Nanobody mutations against a RelE/ParE family toxin

The surface our nanobody covers is a strand and the helices beside it, where leucines and phenylalanines lie among many glutamates. It belongs to a RelE/ParE family toxin from a type II toxin-antitoxin system of Pseudomonadota.

Here is the target: MTYEPNSNNDENRVYELEFNETALKEFETLNATIAEQFLKKLEEVLLNPHIPKNKLHGANAKNLYKIKLRKVGYRLVYEVRDDKLVVLVITVGRRDTVYDNI

And here is the starting nanobody: AVQLQASGGGFVQPGGSLRLSCAASGFTGIIIPMGWFRQAPGKEREFVSYIGWSSGLTYYEDSVKGRFTISRDNSKNTVYLQMNSLRAEDTATYYCAARIVSYSTGRMEEYWGQGTQVTVSS

Predicted structure:
Amino acid sequence: MTYEPNSNNDENRVYELEFNETALKEFETLNATIAEQFLKKLEEVLLNPHIPKNKLHGANAKNLYKIKLRKVGYRLVYEVRDDKLVVLVITVGRRDTVYDNI
Amino acid sequence: AVQLQASGGGFVQPGGSLRLSCAASGFTGIIIPMGWFRQAPGKEREFVSYIGWSSGLTYYEDSVKGRFTISRDNSKNTVYLQMNSLRAEDTATYYCAARIVSYSTGRMEEYWGQGTQVTVSS
């Protein structure tokens, strides 16, 4: 069975999701509604994690991206590791403090 | 231990219908998607369908679009596959699979059920 070479939306190839220790603890403290909203967005991110408008910039921001929950003021930062096909959640928290862990 | 228990297979005539179920248990973590794969004798296992656990977004292999419908009941950690207009080429062992992020490691792992046989024969 021949795989289409130009189909980047093939459902057989998705990034894996991983949390570092800090992010896992932060995620576990979120209320369920906020956690569910992030998970909905993360499911979509795993199919196409390079979203230029969400890319973070700066000396320490290599391959870092954000997810925003604008109504509740929460953000999540992930790193994309293309060599391993991993989306690594680095930190999650309130907008005013989330970048302190980067 | 994580268990995926699949059921609902059987024998049907072409044009018939079956509904598969798969319940996940024995884990502490976050289901990311659940879905179905199938394997006919002498062929490679192939993707059939999956559903994003939080998003509810559904995905289908082209050959089953319009005939199969995946759904979920989050409260029961259960995924369903409604298979309509079955054809002989749908004959296979159907395996459910889930990708789950463990709360203990933060890592995504893949789990598979034992499979359930679907046979479409005139």

We number each chain sequentially, not by an antibody scheme. At the start, the binder's CDR1 rests on target Leu17, Phe27 and Leu39, CDR2 meets the helix around target Glu43, and CDR3 runs along the target strand from Glu16 to Phe19. All the structures and outcomes we discuss are computed predictions about this interface, not measurements. Each mutant is built on the baseline, the best design so far, and compared with it.

1. We begin with I32Y/G52Y/S54E/S55R, which scores far below the baseline. Originally, binder Ile32 lies against target Leu17, while binder Gly52 grazes target Glu43 and both serines hydrogen-bond to it. The mutant cannot be placed reliably. A new glutamate near Glu43 could be repelled, but we cannot single out any one mutation.

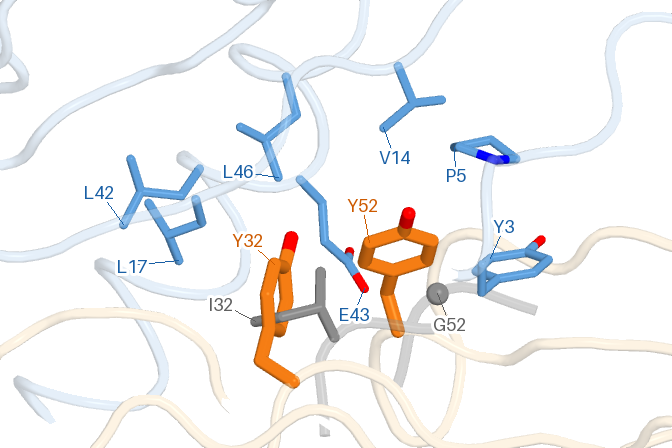
I32Y and G52Y, with old side chains in gray, new ones in orange and target residues, including Leu17 and Glu43, in blue. The close-ups each come from a single predicted structure, whose polar contacts are dashed; the text counts only contacts that most of the models share.

2. T105R, in CDR3, scores far below the baseline too. The binder's threonine only brushes target Phe19 and Leu24, yet with arginine there is no dependable model of the complex. Such light contacts do not explain so large a drop.

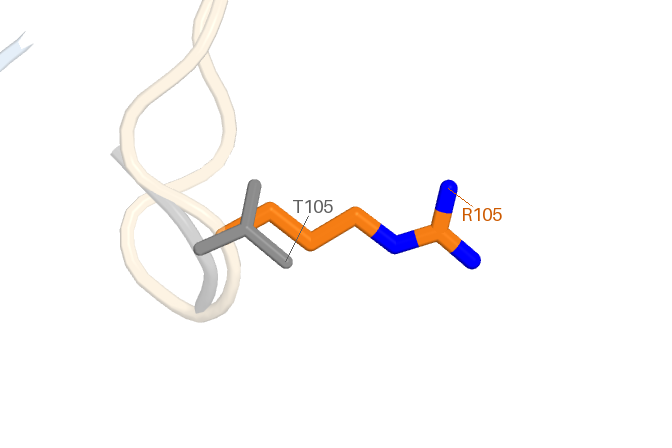
T105R, with no target residue near enough to be drawn.

3. With S55K/Y59H, in CDR2, we land far below the baseline. Binder Ser55 had hydrogen-bonded to target Glu43, and binder Tyr59 had covered target Leu47; the new contacts are uncertain. Lysine offers a complementary charge, but it may be a poor substitute for a short, well-placed hydroxyl.

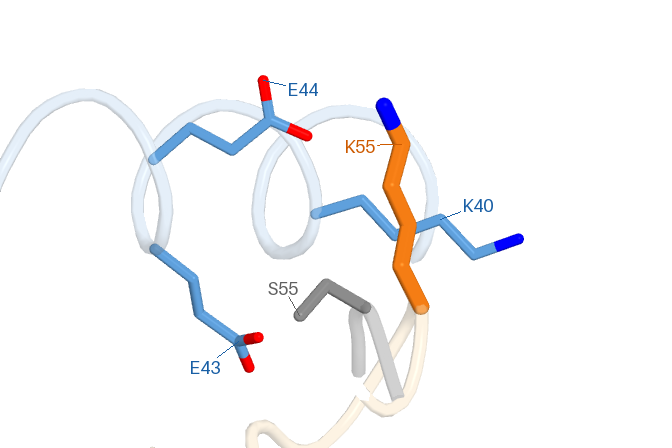
S55K laid onto the earlier design's pose, beside target Lys40, Glu43 and Glu44.

4. Y59R/V101E falls far below the baseline. Binder Tyr59 sits on target Leu47, and binder Val101, in CDR3, on target Leu17 and Phe19. Both mutations bring charge to hydrophobic contacts, where shedding water is costly, and either might be why no convincing arrangement emerges.

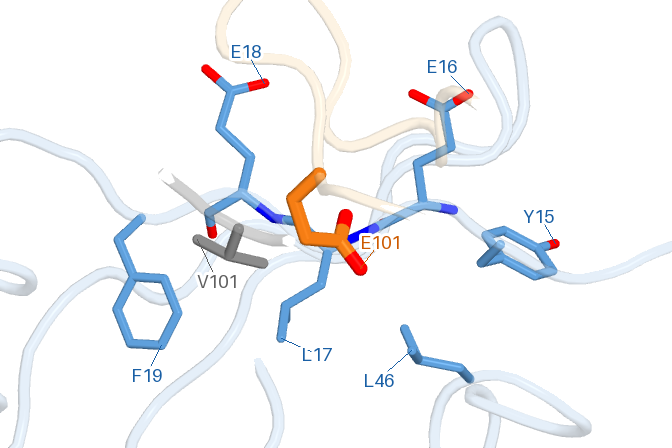
V101E overlaid on the earlier design's pose, near target Leu17, Phe19 and Leu46.

5. Now take G52Y/S54G/S55A/L57S, which scores about level with the baseline and is not kept. Binder Tyr52 leans on target Glu43, and the new glycine and alanine keep backbone hydrogen bonds to it, although those from binder Trp53 and the Ser55 hydroxyl go. Binder positions 32, 57 and 59 lose their packing, while framework Phe37 picks up target Met1. The gains may offset the losses, and the hydroxyl seems dispensable in this setting.

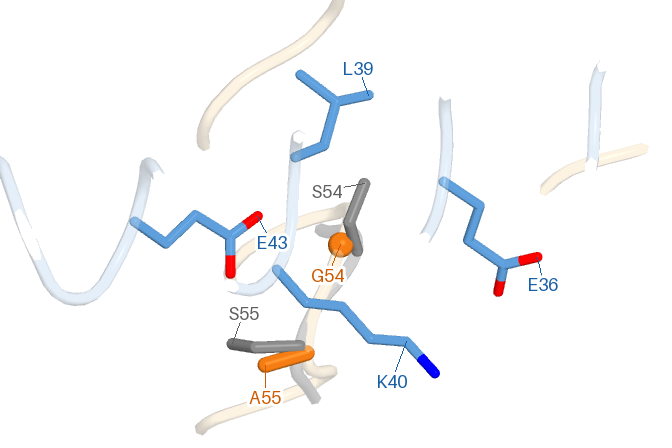
S54G and S55A with target Glu36, Leu39, Lys40 and Glu43.

6. G106I scores far below the baseline. In CDR3, Gly106 makes a backbone-to-backbone hydrogen bond with target Phe19, and with isoleucine the binder's placement becomes uncertain. A bulky, branched side chain plausibly hinders that close approach or the loop shape behind it.

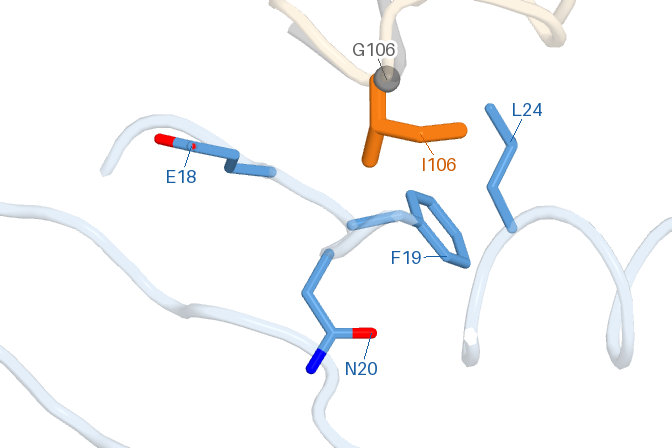
G106I laid onto the earlier design's pose, with target Glu18, Phe19, Asn20 and Leu24.

7. G52I, on its own, comes in far below the baseline. The binder's glycine hardly reaches target Glu43, and the mutant gives no trustworthy contacts. Size alone is an unlikely reason, since tyrosine is tolerated here in mutant 5. Branching next to the backbone may matter, or the accompanying mutations may have made room there.

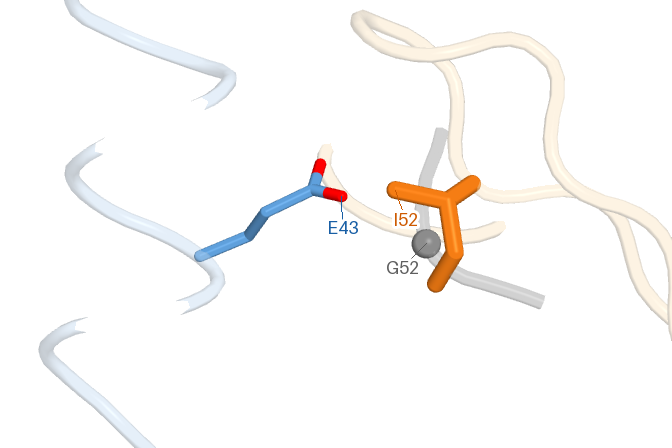
G52I next to target Glu43.

8. For G52N/S55N, the score is again far below the baseline. Both binder positions lie by target Glu43, the glycine grazing it and the serine hydrogen-bonding to it. Asparagine can donate hydrogen bonds too, but its geometry may not suit this turn; without a reliable structure, that remains a guess.

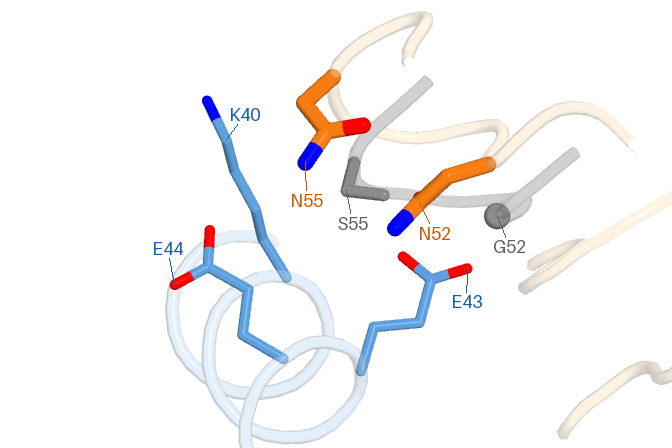
S55N and G52N beside target Lys40, Glu43 and Glu44.

9. Y59R/M108I ends up far below the baseline. It replaces the binder's ring on target Leu47 and its flexible methionine along target Glu16 and Leu17, leaving no credible docking. Both mutants carrying Y59R fare badly, but neither tests it alone.

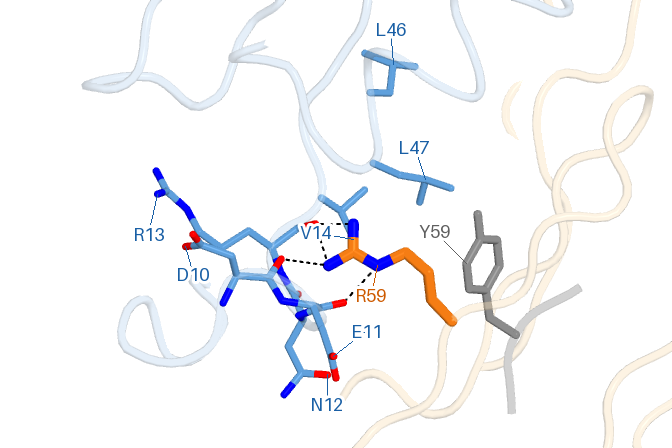
Y59R with target Asp10 through Val14, Leu46 and Leu47.

10. V101F puts us far below the baseline. Binder Val101 nestles against target Leu17 and Phe19, whereas the phenylalanine version has no well-defined position on the target. Both residues are hydrophobic, so we might infer that this spot prefers a compact side chain.

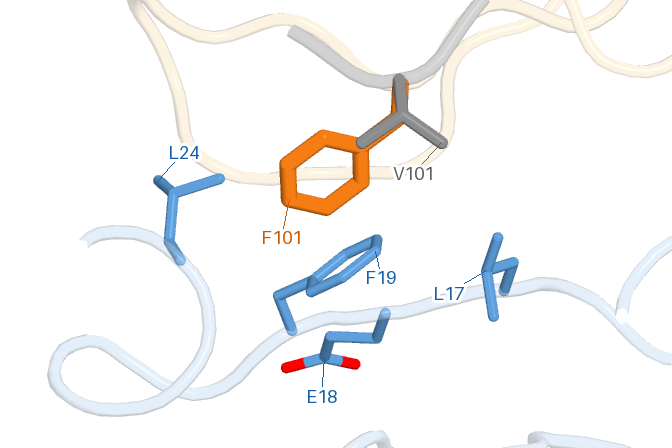
V101F superimposed on the earlier design's pose, with target Leu17, Glu18, Phe19 and Leu24.

11. R107K scores above the baseline, and we carry it forward. In CDR3, Arg107 lies against target Glu18 and forms a salt bridge with it. Lysine keeps the packing and the positive charge but loses the bridge, and binder Leu57 also leaves target Glu44. These contacts do not account for the gain.

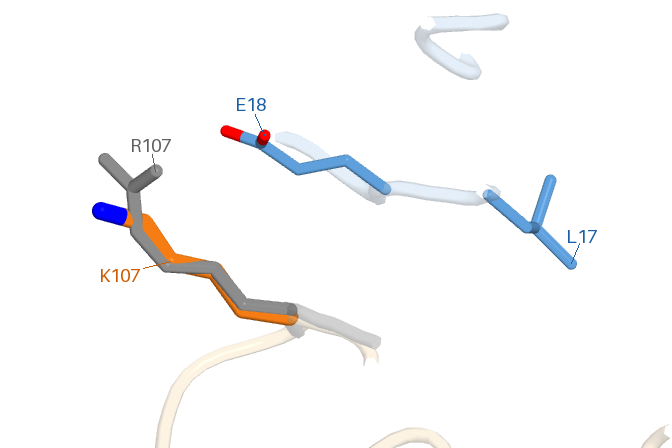
R107K beside target Leu17 and Glu18.

12. G52Y/V101F/G106S/M108L scores far below this new baseline. Binder Tyr52 hydrogen-bonds to target Glu4 and meets Glu43 and Leu47, while binder Phe101 extends to target Leu24. Binder Ser106 and Leu108 both pair with the target strand's backbone. However, position 108 lets go of target Glu16, binder Trp53 of target Glu43, and binder Tyr103 of target Glu28. Added bulk may be shifting the loops at the expense of existing contacts.

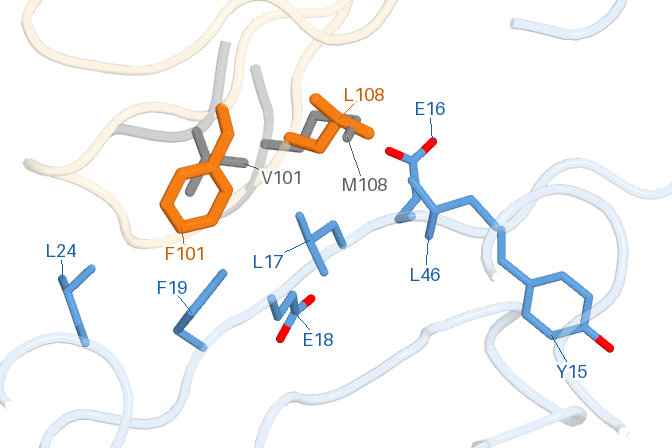
M108L and V101F with target Tyr15 through Phe19, Leu24 and Leu46.

13. R99K/E110Q, in CDR3, scores above the baseline, so both mutations join R107K. Binder Arg99, paired with target Glu16 at the start, by now only skims target Tyr3 and Val14; lysine restores the salt bridge to Glu16. Binder position 110 has no stable contact before or after, although removing a negative charge may suit this acidic surface. Either mutation could contribute.

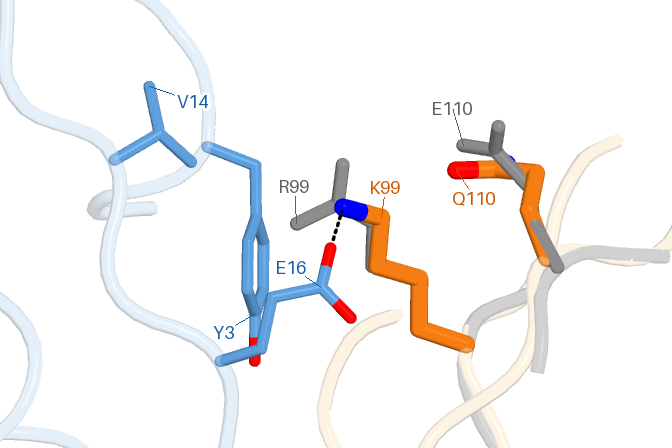
R99K and E110Q with target Tyr3, Val14 and Glu16.

14. G52K/S54Y roughly ties with the baseline, which stays. Binder Lys52 rests on target Glu43, and binder Tyr54 spreads across target Glu36, Leu39, Lys40 and Glu43, covering more helix than serine does. Meanwhile, binder Ile32 and Tyr59 lose target Leu17 and Leu47 respectively, perhaps cancelling any benefit.

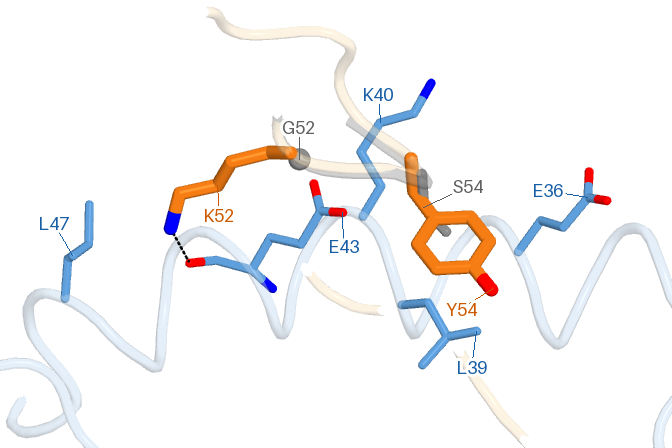
S54Y and G52K with target Glu36, Leu39, Lys40, Glu43 and Leu47.

15. I32L, in CDR1, scores below the baseline. Isoleucine and leucine both contact target Leu17, so the contacts offer no clear explanation. The side chains differ in where they branch, which may alter the fit.

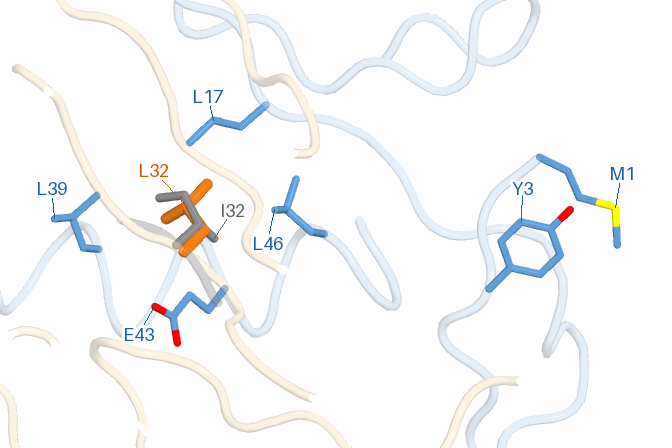
I32L among target residues including Leu17, Leu39, Glu43 and Leu46.

16. I32L/S54F scores on a par with the baseline and is not adopted. Binder Leu32 touches target Glu43 as well as Leu17. Binder Phe54 keeps the backbone hydrogen bond to Glu43 and lies across the target helix from Glu36 to Glu43. Since I32L alone loses ground, the ring appears to compensate.

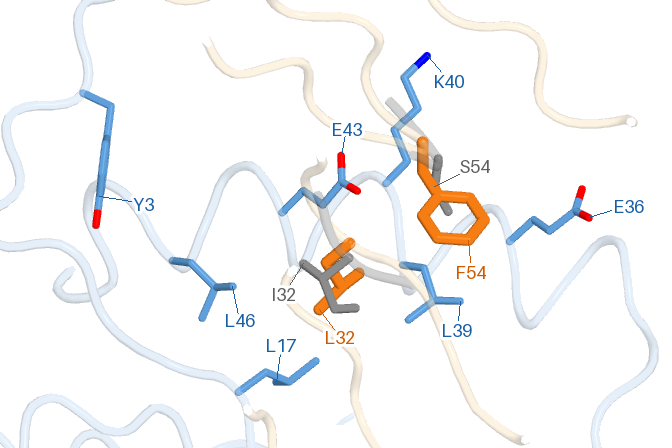
S54F and I32L with target residues including Leu17, Glu36, Leu39, Lys40 and Glu43.

17. I32L/P33G/S54W/Y103K comes out above the baseline and replaces it. Binder Trp54 covers target Glu36, Leu39, Lys40 and Glu43 while retaining the backbone hydrogen bond. Binder Leu32 stays on target Leu17, and binder Gly33 gives up proline's faint touch on target Met1. Binder Lys103 meets target Glu28 as tyrosine did, now with a complementary charge. The broad ring, a more flexible CDR1 and the added charge are all plausible contributors, but none is isolated.

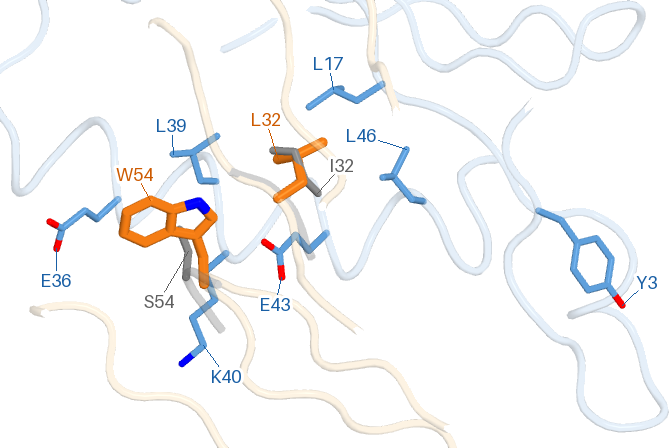
S54W and I32L with target residues including Leu17, Glu36, Leu39, Lys40 and Glu43.

18. Y59W scores neither clearly above nor below the baseline, so tyrosine stays. Either ring at this CDR2 position rests against target Leu47, suggesting that the extra area of tryptophan adds little.

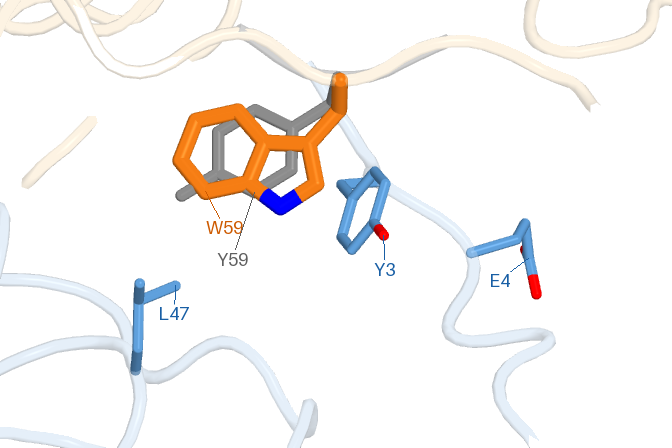
Y59W near target Tyr3, Glu4 and Leu47.

19. Y50N leaves the score essentially unchanged and is not kept. Tyrosine and asparagine alike make only glancing contact with target Glu4, consistent with a CDR2 position at the margin of the interface.

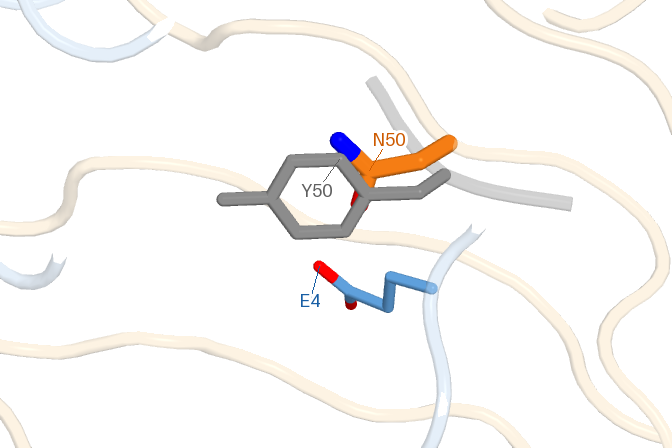
Y50N beside target Glu4.

Our best design overall is therefore mutant 17, which carries I32L/P33G/S54W/R99K/Y103K/R107K/E110Q. It scores far above the start, and its interface is predicted with confidence.

Here is its sequence: AVQLQASGGGFVQPGGSLRLSCAASGFTGIILGMGWFRQAPGKEREFVSYIGWWSGLTYYEDSVKGRFTISRDNSKNTVYLQMNSLRAEDTATYYCAAKIVSKSTGKMEQYWGQGTQVTVSS

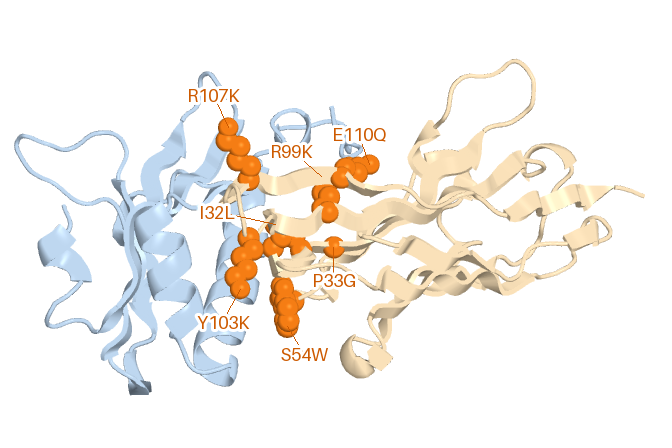
The final complex, with the target in pale blue, the binder in pale orange and side chains that differ from the start as orange spheres.

So what does this target want from a binder? Along the strand, the predictions favor backbone pairing, with binder Gly106 bonded to target Phe19 and binder Met108 to target Leu17. Around that pairing they favor aliphatic side chains: binder Ile30 on target Phe19, Phe27 and Leu39, a compact binder Val101 on Phe19, and binder position 32 on Leu17. Leucine at 32 is carried along with other mutations; tested alone, it scores below isoleucine.

On the helix, the favored designs hold target Glu43 through the backbone of binder residues 53 to 55, with a small side chain at 55. An aromatic ring at binder position 54 can cover target Leu39 and the carbon chains of its charged neighbors, and tyrosine or tryptophan at 59 covers target Leu47. Toward the glutamates, the predictions favor a binder with lysines at 99, 103 and 107. In the final model, Lys99 forms its salt bridge with target Glu4 rather than Glu16, while Lys103 and Lys107 rest against target Glu28 and Glu18.

Positive charge is not favored everywhere, however. The predictions argue against arginine at binder position 105, isoleucine at 52 or 106, and phenylalanine at 101. Less directly, because these come only in combinations, they also discourage long basic side chains at 55 and charged ones at the hydrophobic positions 59 and 101.